How does an antibody grip a surface that mixes grease with charge? This site on bacterial ferrous iron transport protein A sets nonpolar side chains among acidic and basic ones. A binder has to cover the former without burying the latter unpaired.

The target sequence is MIKPLSMLKTGERGKIVRIEGGMMVIKRLTDLGFVPEQEVEVIRSAPRGPVAIKIKGAVYALGRGIADKIYVEEVHE

The starting antibody Fv is VH: EVQLQQSGAELVKPGASVKLSCTSSGFISNWEYVQWVKQRPEEGLEWIGRIHPLFGIKKYDPKFQGKATITVDTSSNTAYLQLNSLTSEDTALYYCTRILFLDNRIEEYWGQGTLVTVSA VL: DIQMTQSPASLSASVGETVTITCRASGNIYSKVSWFQQKQGKSPQLLVYSASNLADGVPSRFSGSGSGTQYSLKINSLQPEDFGTYYCQHGIVSYVTFGGGTKLEIK

In silico complex, binder last:
């Protein structure tokens, strides 16, 4: 199922399908490795506050508004 | 609405190469995927591979690695499938598809298909 | 590496009947299944994605279901335009695998 990254729970992984946003947001995220088919892991997600994401071995904190715009297909392996 | 127009039928000799095209007449999204699918006469569908036009990220079925090369020209909204070292096994109808991921749904568009016939 | 085994290979039915086509995966595919219809001489068209979501414009007499390794496409009250070949597909942003197809013919 395709869903926003903000809807993945702690420990869940996804592959990036699409990022919704303006050119500046998209460029900043792609510079960090948020590109199509790239796997990401949610390290920490709580109802409030940023979502901690692991991508290519690095951990980033994303505001939930940005995480809402990153669409992933959930990985179950 | 998106319409996909594929290049015309090809009659080619064994050992040659051919390059098929697929042009979109509608909107091209930065986050769409383009795929190619093979269908031999009276047989089922085989996935060849996919490209993400903006990023150039490609994935092929292992069966087609070395046989097929998928490229795209974003300025002309055209995707290409090159087939090398053609044999009779390559005689088939070749479809291009475009997949768009929207917030609450998937849209998928198919070209009309291009027949490639390989004969001596 | 996932293989999709589709059954039956062919099926004869009358207008108004309800039919079910199945697809079995060689491993758990977590509802990453699509269903396509291909009418004779035409390109395939998407019917269902993510196992149970109807694509835009697809009549509600079509429905998809299943979980784990077994998935089904159901067609209630067959119409003349429903005859053709149906394919299941696993994958979309992963490797893609089609089932062998089910030819649905008028009885």

Binder residues carry VH or VL, and all others belong to the target. Numbering is sequential along each chain, rather than following an antibody scheme. Every structure and effect here comes from computational comparison, not from measurement. Each mutant is built on and judged against the template, the best design so far.

## Mutant 1

Problem: VH F55 lies against target T30, V35 and P36, and VL Y30 against H76. Is predicted binding preserved, improved or reduced following VH F55K and VL Y30Q?

Solution: Reduced, and the template stays. The mutant cannot be placed reliably, so its contacts are unknown. Both replacements trade a ring for a flexible polar chain, which probably covers these surfaces less well.

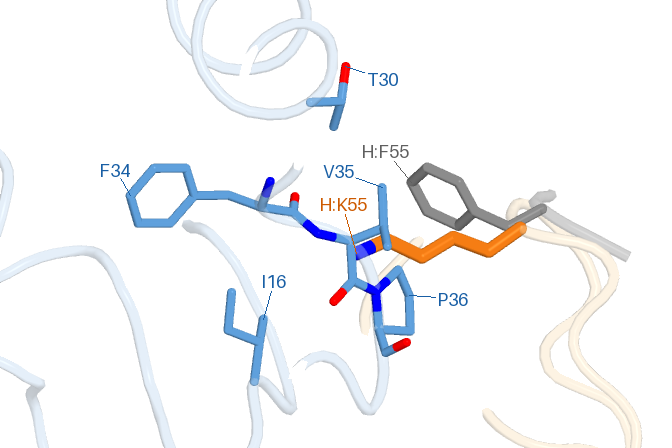
VH F55K is overlaid on the template's pose near target T30, V35 and P36, with the old side chain gray, the new orange and the target blue. Dashes in these pictures mark polar contacts in a single prediction; some don't hold up in repeat predictions, and the text doesn't count them.

## Mutant 2

Problem: VH F101 touches target I2 and V17, and its backbone hydrogen-bonds to R18. VL V93 touches V17 and E73. Is a mutant with VH F101Y and VL V93G likely to gain or lose affinity?

Solution: Likely to lose it, so neither is kept. The pose is uncertain, but adding a hydroxyl on one side of V17 and removing a side chain on the other may spoil its nonpolar cover.

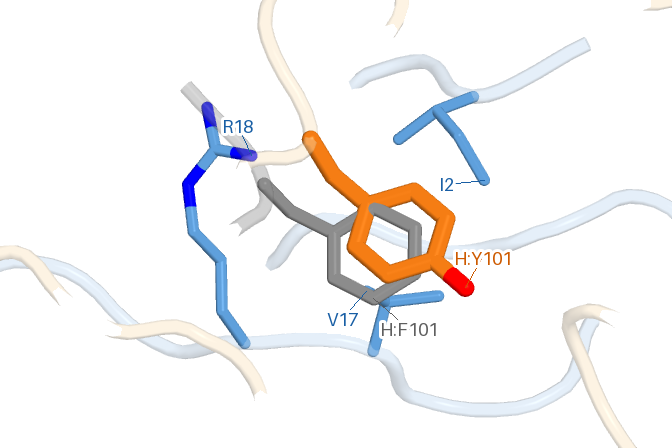
VH F101Y is shown with target I2, V17 and R18.

## Mutant 3

Problem: VH R50 forms a salt bridge with target E37, while VL S50 only grazes M1. Do VH R50H and VL S50R compromise predicted binding?

Solution: Yes, and both are dropped. No dependable pose emerges. Histidine is shorter than arginine and mostly neutral, so it may fail to pair with E37, though the new VL arginine could also contribute.

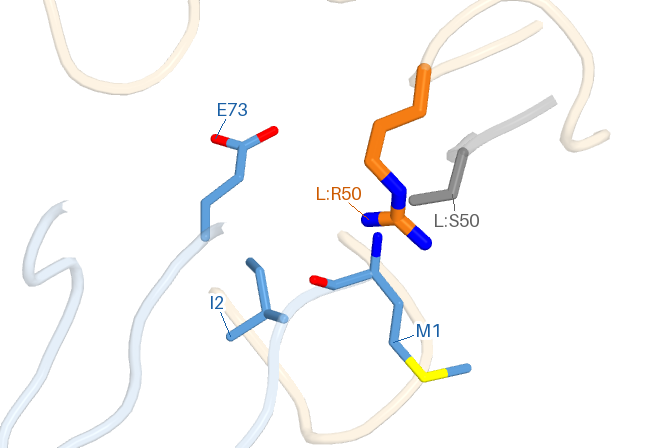
VL S50R is shown with target M1, I2 and E73.

## Mutant 4

Problem: VH F101 sits against target I2 and V17. VL K32 lies along E73 and hydrogen-bonds to the E74 backbone. Is it true that VH F101W and VL K32R would leave binding unaffected?

Solution: No, predicted binding drops, and the template stands. The placement is unresolved. Each replacement keeps its chemical class but adds bulk, so crowding is a plausible cause.

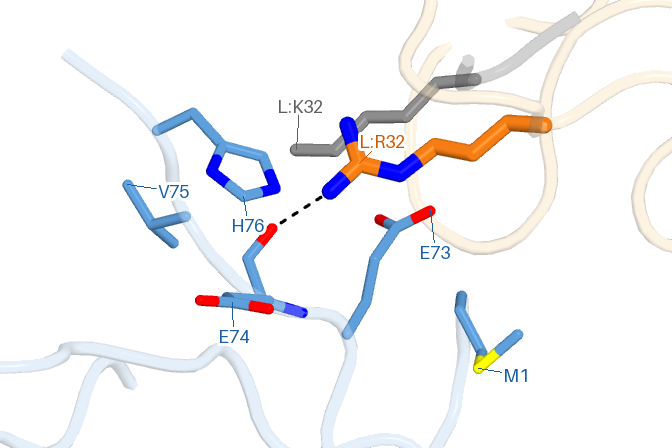
VL K32R is shown with target M1, E73, E74 and H76.

## Mutant 5

Problem: VL K32 meets target E73 and E74, and VL V93 meets V17 and E73. Is modelled complex formation favoured or disfavoured by VL K32I and VL V93Y?

Solution: Disfavoured, and neither carries forward. The geometry is too uncertain to read. Isoleucine removes a positive charge and hydrogen-bond donor from an acidic neighbourhood, and tyrosine may be too large for valine's place.

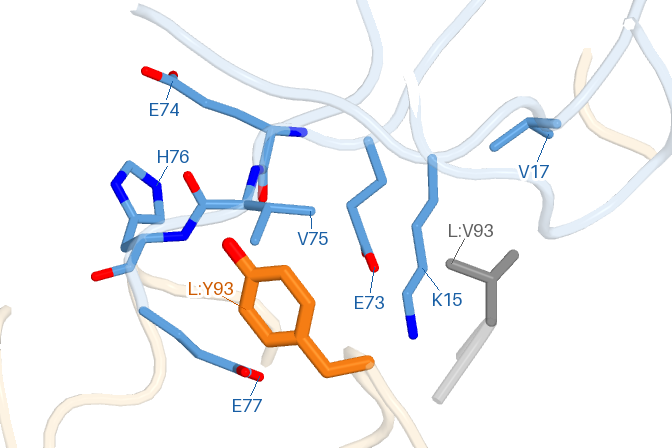
VL V93Y is overlaid on the template's pose near target K15, V17 and E73.

## Mutant 6

Problem: VH H52 rests on target P36, and VL V93 on V17 and E73. Would you expect VH H52Y and VL V93L to push affinity up or down?

Solution: Up, by a large predicted margin, and this mutant becomes the template. VH Y52 keeps P36 and now touches and hydrogen-bonds to E37. VL L93 keeps valine's partners, reaches E37 and makes a backbone hydrogen bond to K15. Elsewhere, VH W31 gains T30, while VH I57 loses P36 and VH D103 loses its hydrogen bond to Y71. The longer side chains seem to close around E37 together, though their shares cannot be separated.

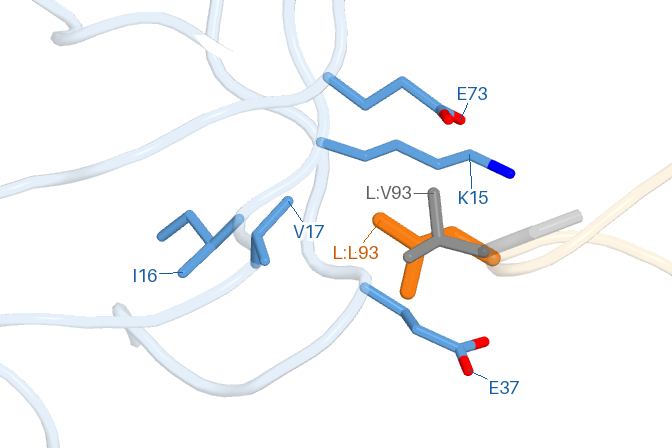
VL V93L is shown with target K15, V17, E37 and E73.

## Mutant 7

Problem: VH Y52 covers target P36 and hydrogen-bonds to E37, and VL Y30 leans on H76. Is predicted binding preserved, improved or reduced following VH Y52R and VL Y30F?

Solution: Greatly reduced, so the template stays. There is no trustworthy pose. Arginine might suit E37, but VH R50 and VH K59 already supply positive charge there, and the ring over P36 is gone. The missing VL hydroxyl may also matter.

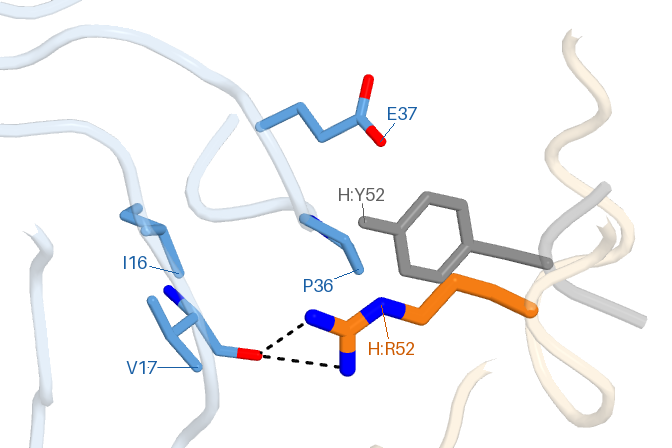
VH Y52R is shown with target V17, P36 and E37.

## Mutant 8

Problem: VH F55 covers target T30, V35 and P36. VH D103 forms a salt bridge with R18 but lies near the like-charged E20. Are VH F55A and VH D103G likely to gain or lose affinity?

Solution: Likely to lose a great deal, and both are discarded. VH A55 just brushes P36, and VH G103 scarcely reaches I2, R18, E20 and Y71. VH W31 gains I16 but loses its hydrogen bond to the I19 backbone, while VH F101 gains side-chain contact with R18. The lost packing and pairing apparently outweigh any relief from repulsion.

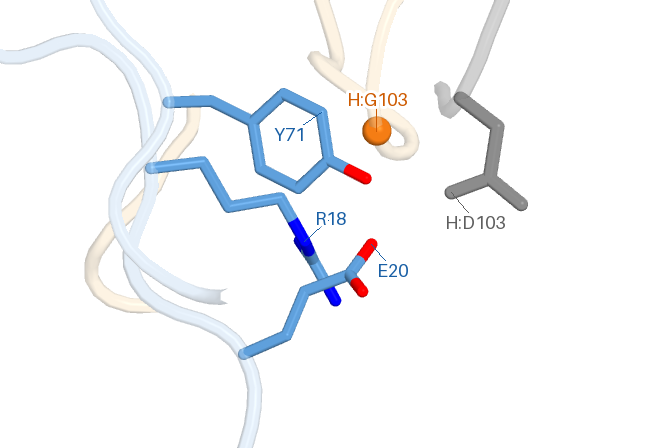
VH D103G is shown with target R18, E20 and Y71.

## Mutant 9

Problem: VH F55 covers target T30, V35 and P36, and VL L93 fits among V17, E37 and E73. Do VH F55M and VL L93W compromise predicted binding?

Solution: Yes, severely, and the template is unchanged. The mutant has no settled position. Both residues stay hydrophobic, so shape may be at issue: methionine lacks a flat face, and tryptophan is much broader than leucine.

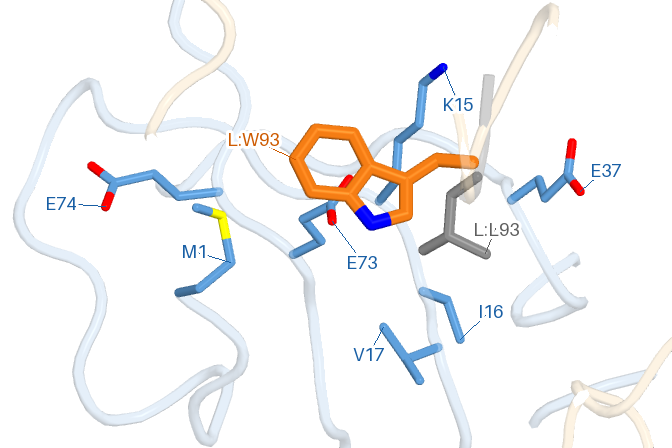
VL L93W is overlaid on the template's pose near target V17, E37 and E73.

## Mutant 10

Problem: VH W31 spans target R18, I19, T30, V35 and P36, and hydrogen-bonds to the I19 backbone. VH R50 pairs with E37. Would VH W31Y and VH R50G leave binding unaffected?

Solution: No, predicted binding falls sharply, and neither is retained. The pose is doubtful. Glycine cannot make the salt bridge and may leave a cavity, while tyrosine brings a hydroxyl to a largely nonpolar patch.

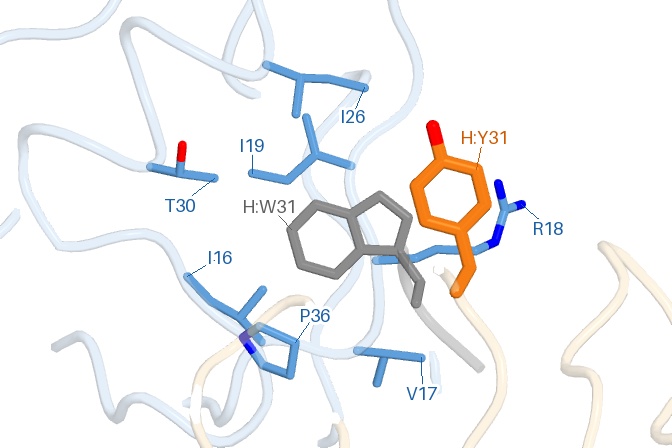
VH W31Y is overlaid on the template's pose near target R18, I19, T30 and P36.

## Mutant 11

Problem: VH L102 skims target R18. VL K32 has a salt bridge with E73 in this template, plus its hydrogen bond to the E74 backbone. Is modelled complex formation favoured or disfavoured by VH L102F and VL K32Y?

Solution: Disfavoured, so the template holds. VH F102 still only skims R18. VL Y32 touches M1 and E73 and hydrogen-bonds to the M1 and E74 backbones, but cannot form a salt bridge. VH D103 also loses its bridge to R18. The added contacts may not repay the lost charge pairing.

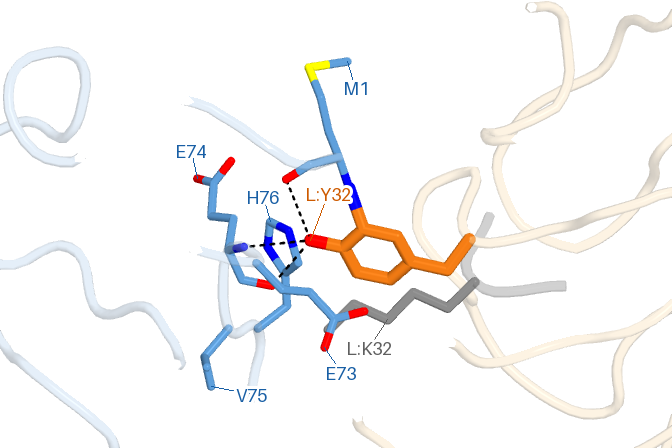
VL K32Y is shown with target M1, E73 and E74.

## Mutant 12

Problem: VH F55 lies over target T30, V35 and P36, and VL L93 adjoins V17, E37 and E73. Would you expect VH F55Y and VL L93E to push affinity up or down?

Solution: Far down in the prediction, and both are set aside. No pose is convincing. A glutamate between E37 and E73 would likely be repelled, and the added VH hydroxyl may lack a partner.

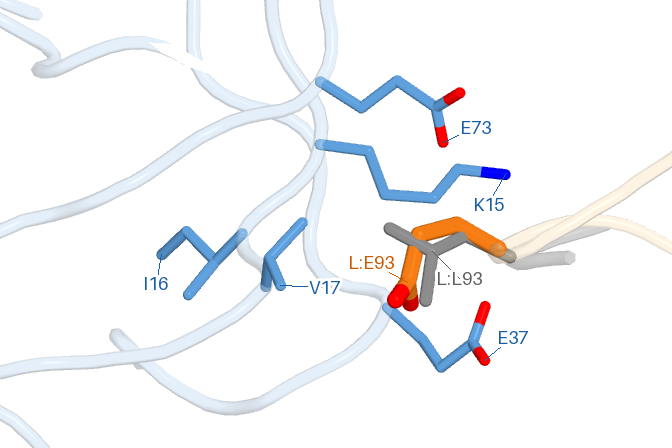
VL L93E is shown with target V17, E37 and E73.

## Mutant 13

Problem: VH W31 reaches from target R18 and I19 to P36, and VH Y52 engages P36 and E37. Is predicted binding preserved, improved or reduced following VH W31F and VH Y52W?

Solution: Much reduced, and the template remains. The arrangement is unclear. Phenylalanine gives up the donor to the I19 backbone, while tryptophan adds bulk and removes the hydroxyl facing E37. This pair alone cannot tell us which matters.

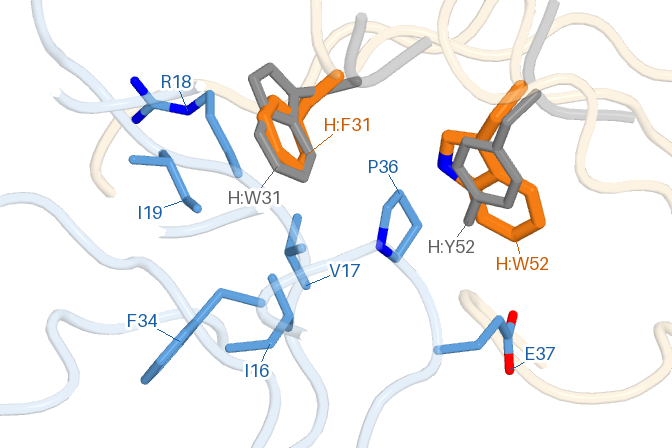
VH W31F and VH Y52W are shown with target R18, I19, P36 and E37.

## Mutant 14

Problem: VH I28 has no consistent contact with the target, and VH L102 only brushes R18. Are VH I28F and VH L102F likely to gain or lose affinity?

Solution: Likely to gain it, and both enter the template. VH F28 makes no lasting contact and VH F102 remains marginal at R18, so the contacts do not explain the gain. Since VH L102F also appears in mutant 11, suspicion for that loss leans toward VL K32Y.

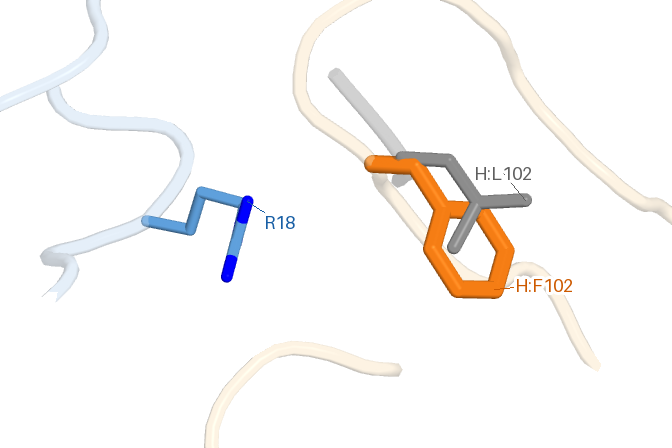
VH L102F is shown with target R18.

## Mutant 15

Problem: In this template, VH W31 touches target I16, R18, I19, T30 and P36 and hydrogen-bonds to the I19 backbone. VH F101 touches V17. Do VH W31F and VH F101L compromise predicted binding?

Solution: No, they improve it, and both are kept. VH F31 lies against V17, R18, I19, I26 and P36, without the hydrogen bond. VH L101 contacts I2 and V17 and restores the backbone hydrogen bond to R18. VH F102 settles onto R18, and VH D103 onto I2, leaving both its salt bridge and its proximity to E20. VL L93 trades its K15 hydrogen bond for packing there. The smaller side chains may let the loops seat better. In hindsight, VH Y52W looks the likelier liability in mutant 13.

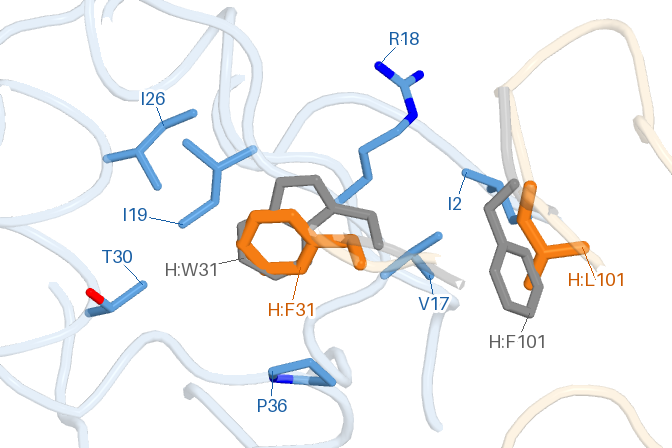
VH W31F and VH F101L are shown with target I2, V17, R18, I19, I26 and P36.

## What the target wants

The best design overall is mutant 15: VH: EVQLQQSGAELVKPGASVKLSCTSSGFFSNFEYVQWVKQRPEEGLEWIGRIYPLFGIKKYDPKFQGKATITVDTSSNTAYLQLNSLTSEDTALYYCTRILLFDNRIEEYWGQGTLVTVSA VL: DIQMTQSPASLSASVGETVTITCRASGNIYSKVSWFQQKQGKSPQLLVYSASNLADGVPSRFSGSGSGTQYSLKINSLQPEDFGTYYCQHGILSYVTFGGGTKLEIK

It carries VH I28F, VH W31F, VH H52Y, VH F101L, VH L102F and VL V93L. Its modelled interface is confident, and it is predicted to bind far better than the starting design.

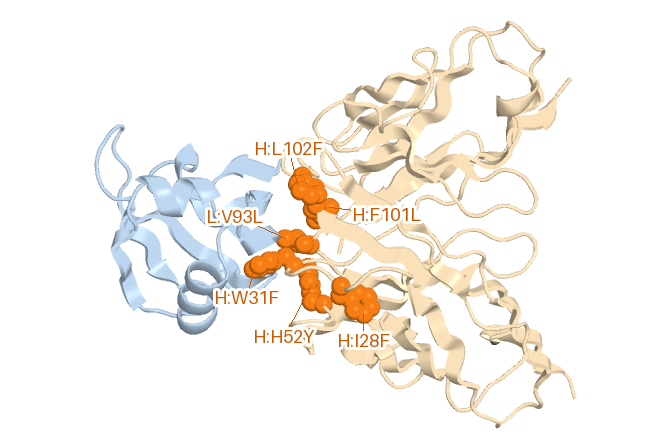
The final complex shows the target in pale blue, the binder in pale orange and the changed side chains as orange spheres.

Replacements come in pairs, so preferences at single positions remain inferences. The predictions favour well-fitted nonpolar side chains at the core: phenylalanine at VH 31 against target I19 and I26, phenylalanine at VH 55 over T30, V35 and P36, and leucines at VH 101 and VL 93 around V17. They also favour partners for the acids: VH R50, VH K59 and the VH Y52 hydroxyl for E37, and VL K32 for E73 and the E74 backbone. At the rim, VL Y30 covers H76 and VH F102 covers R18.

The predictions argue against larger rings at VH 52, VH 101 and VL 93, against glycine or an acid at VL 93, and against giving up VH F55, VH R50 or VL K32. The hydrogen bond to I19 and the salt bridge to R18 appear dispensable when the surrounding nonpolar fit is good.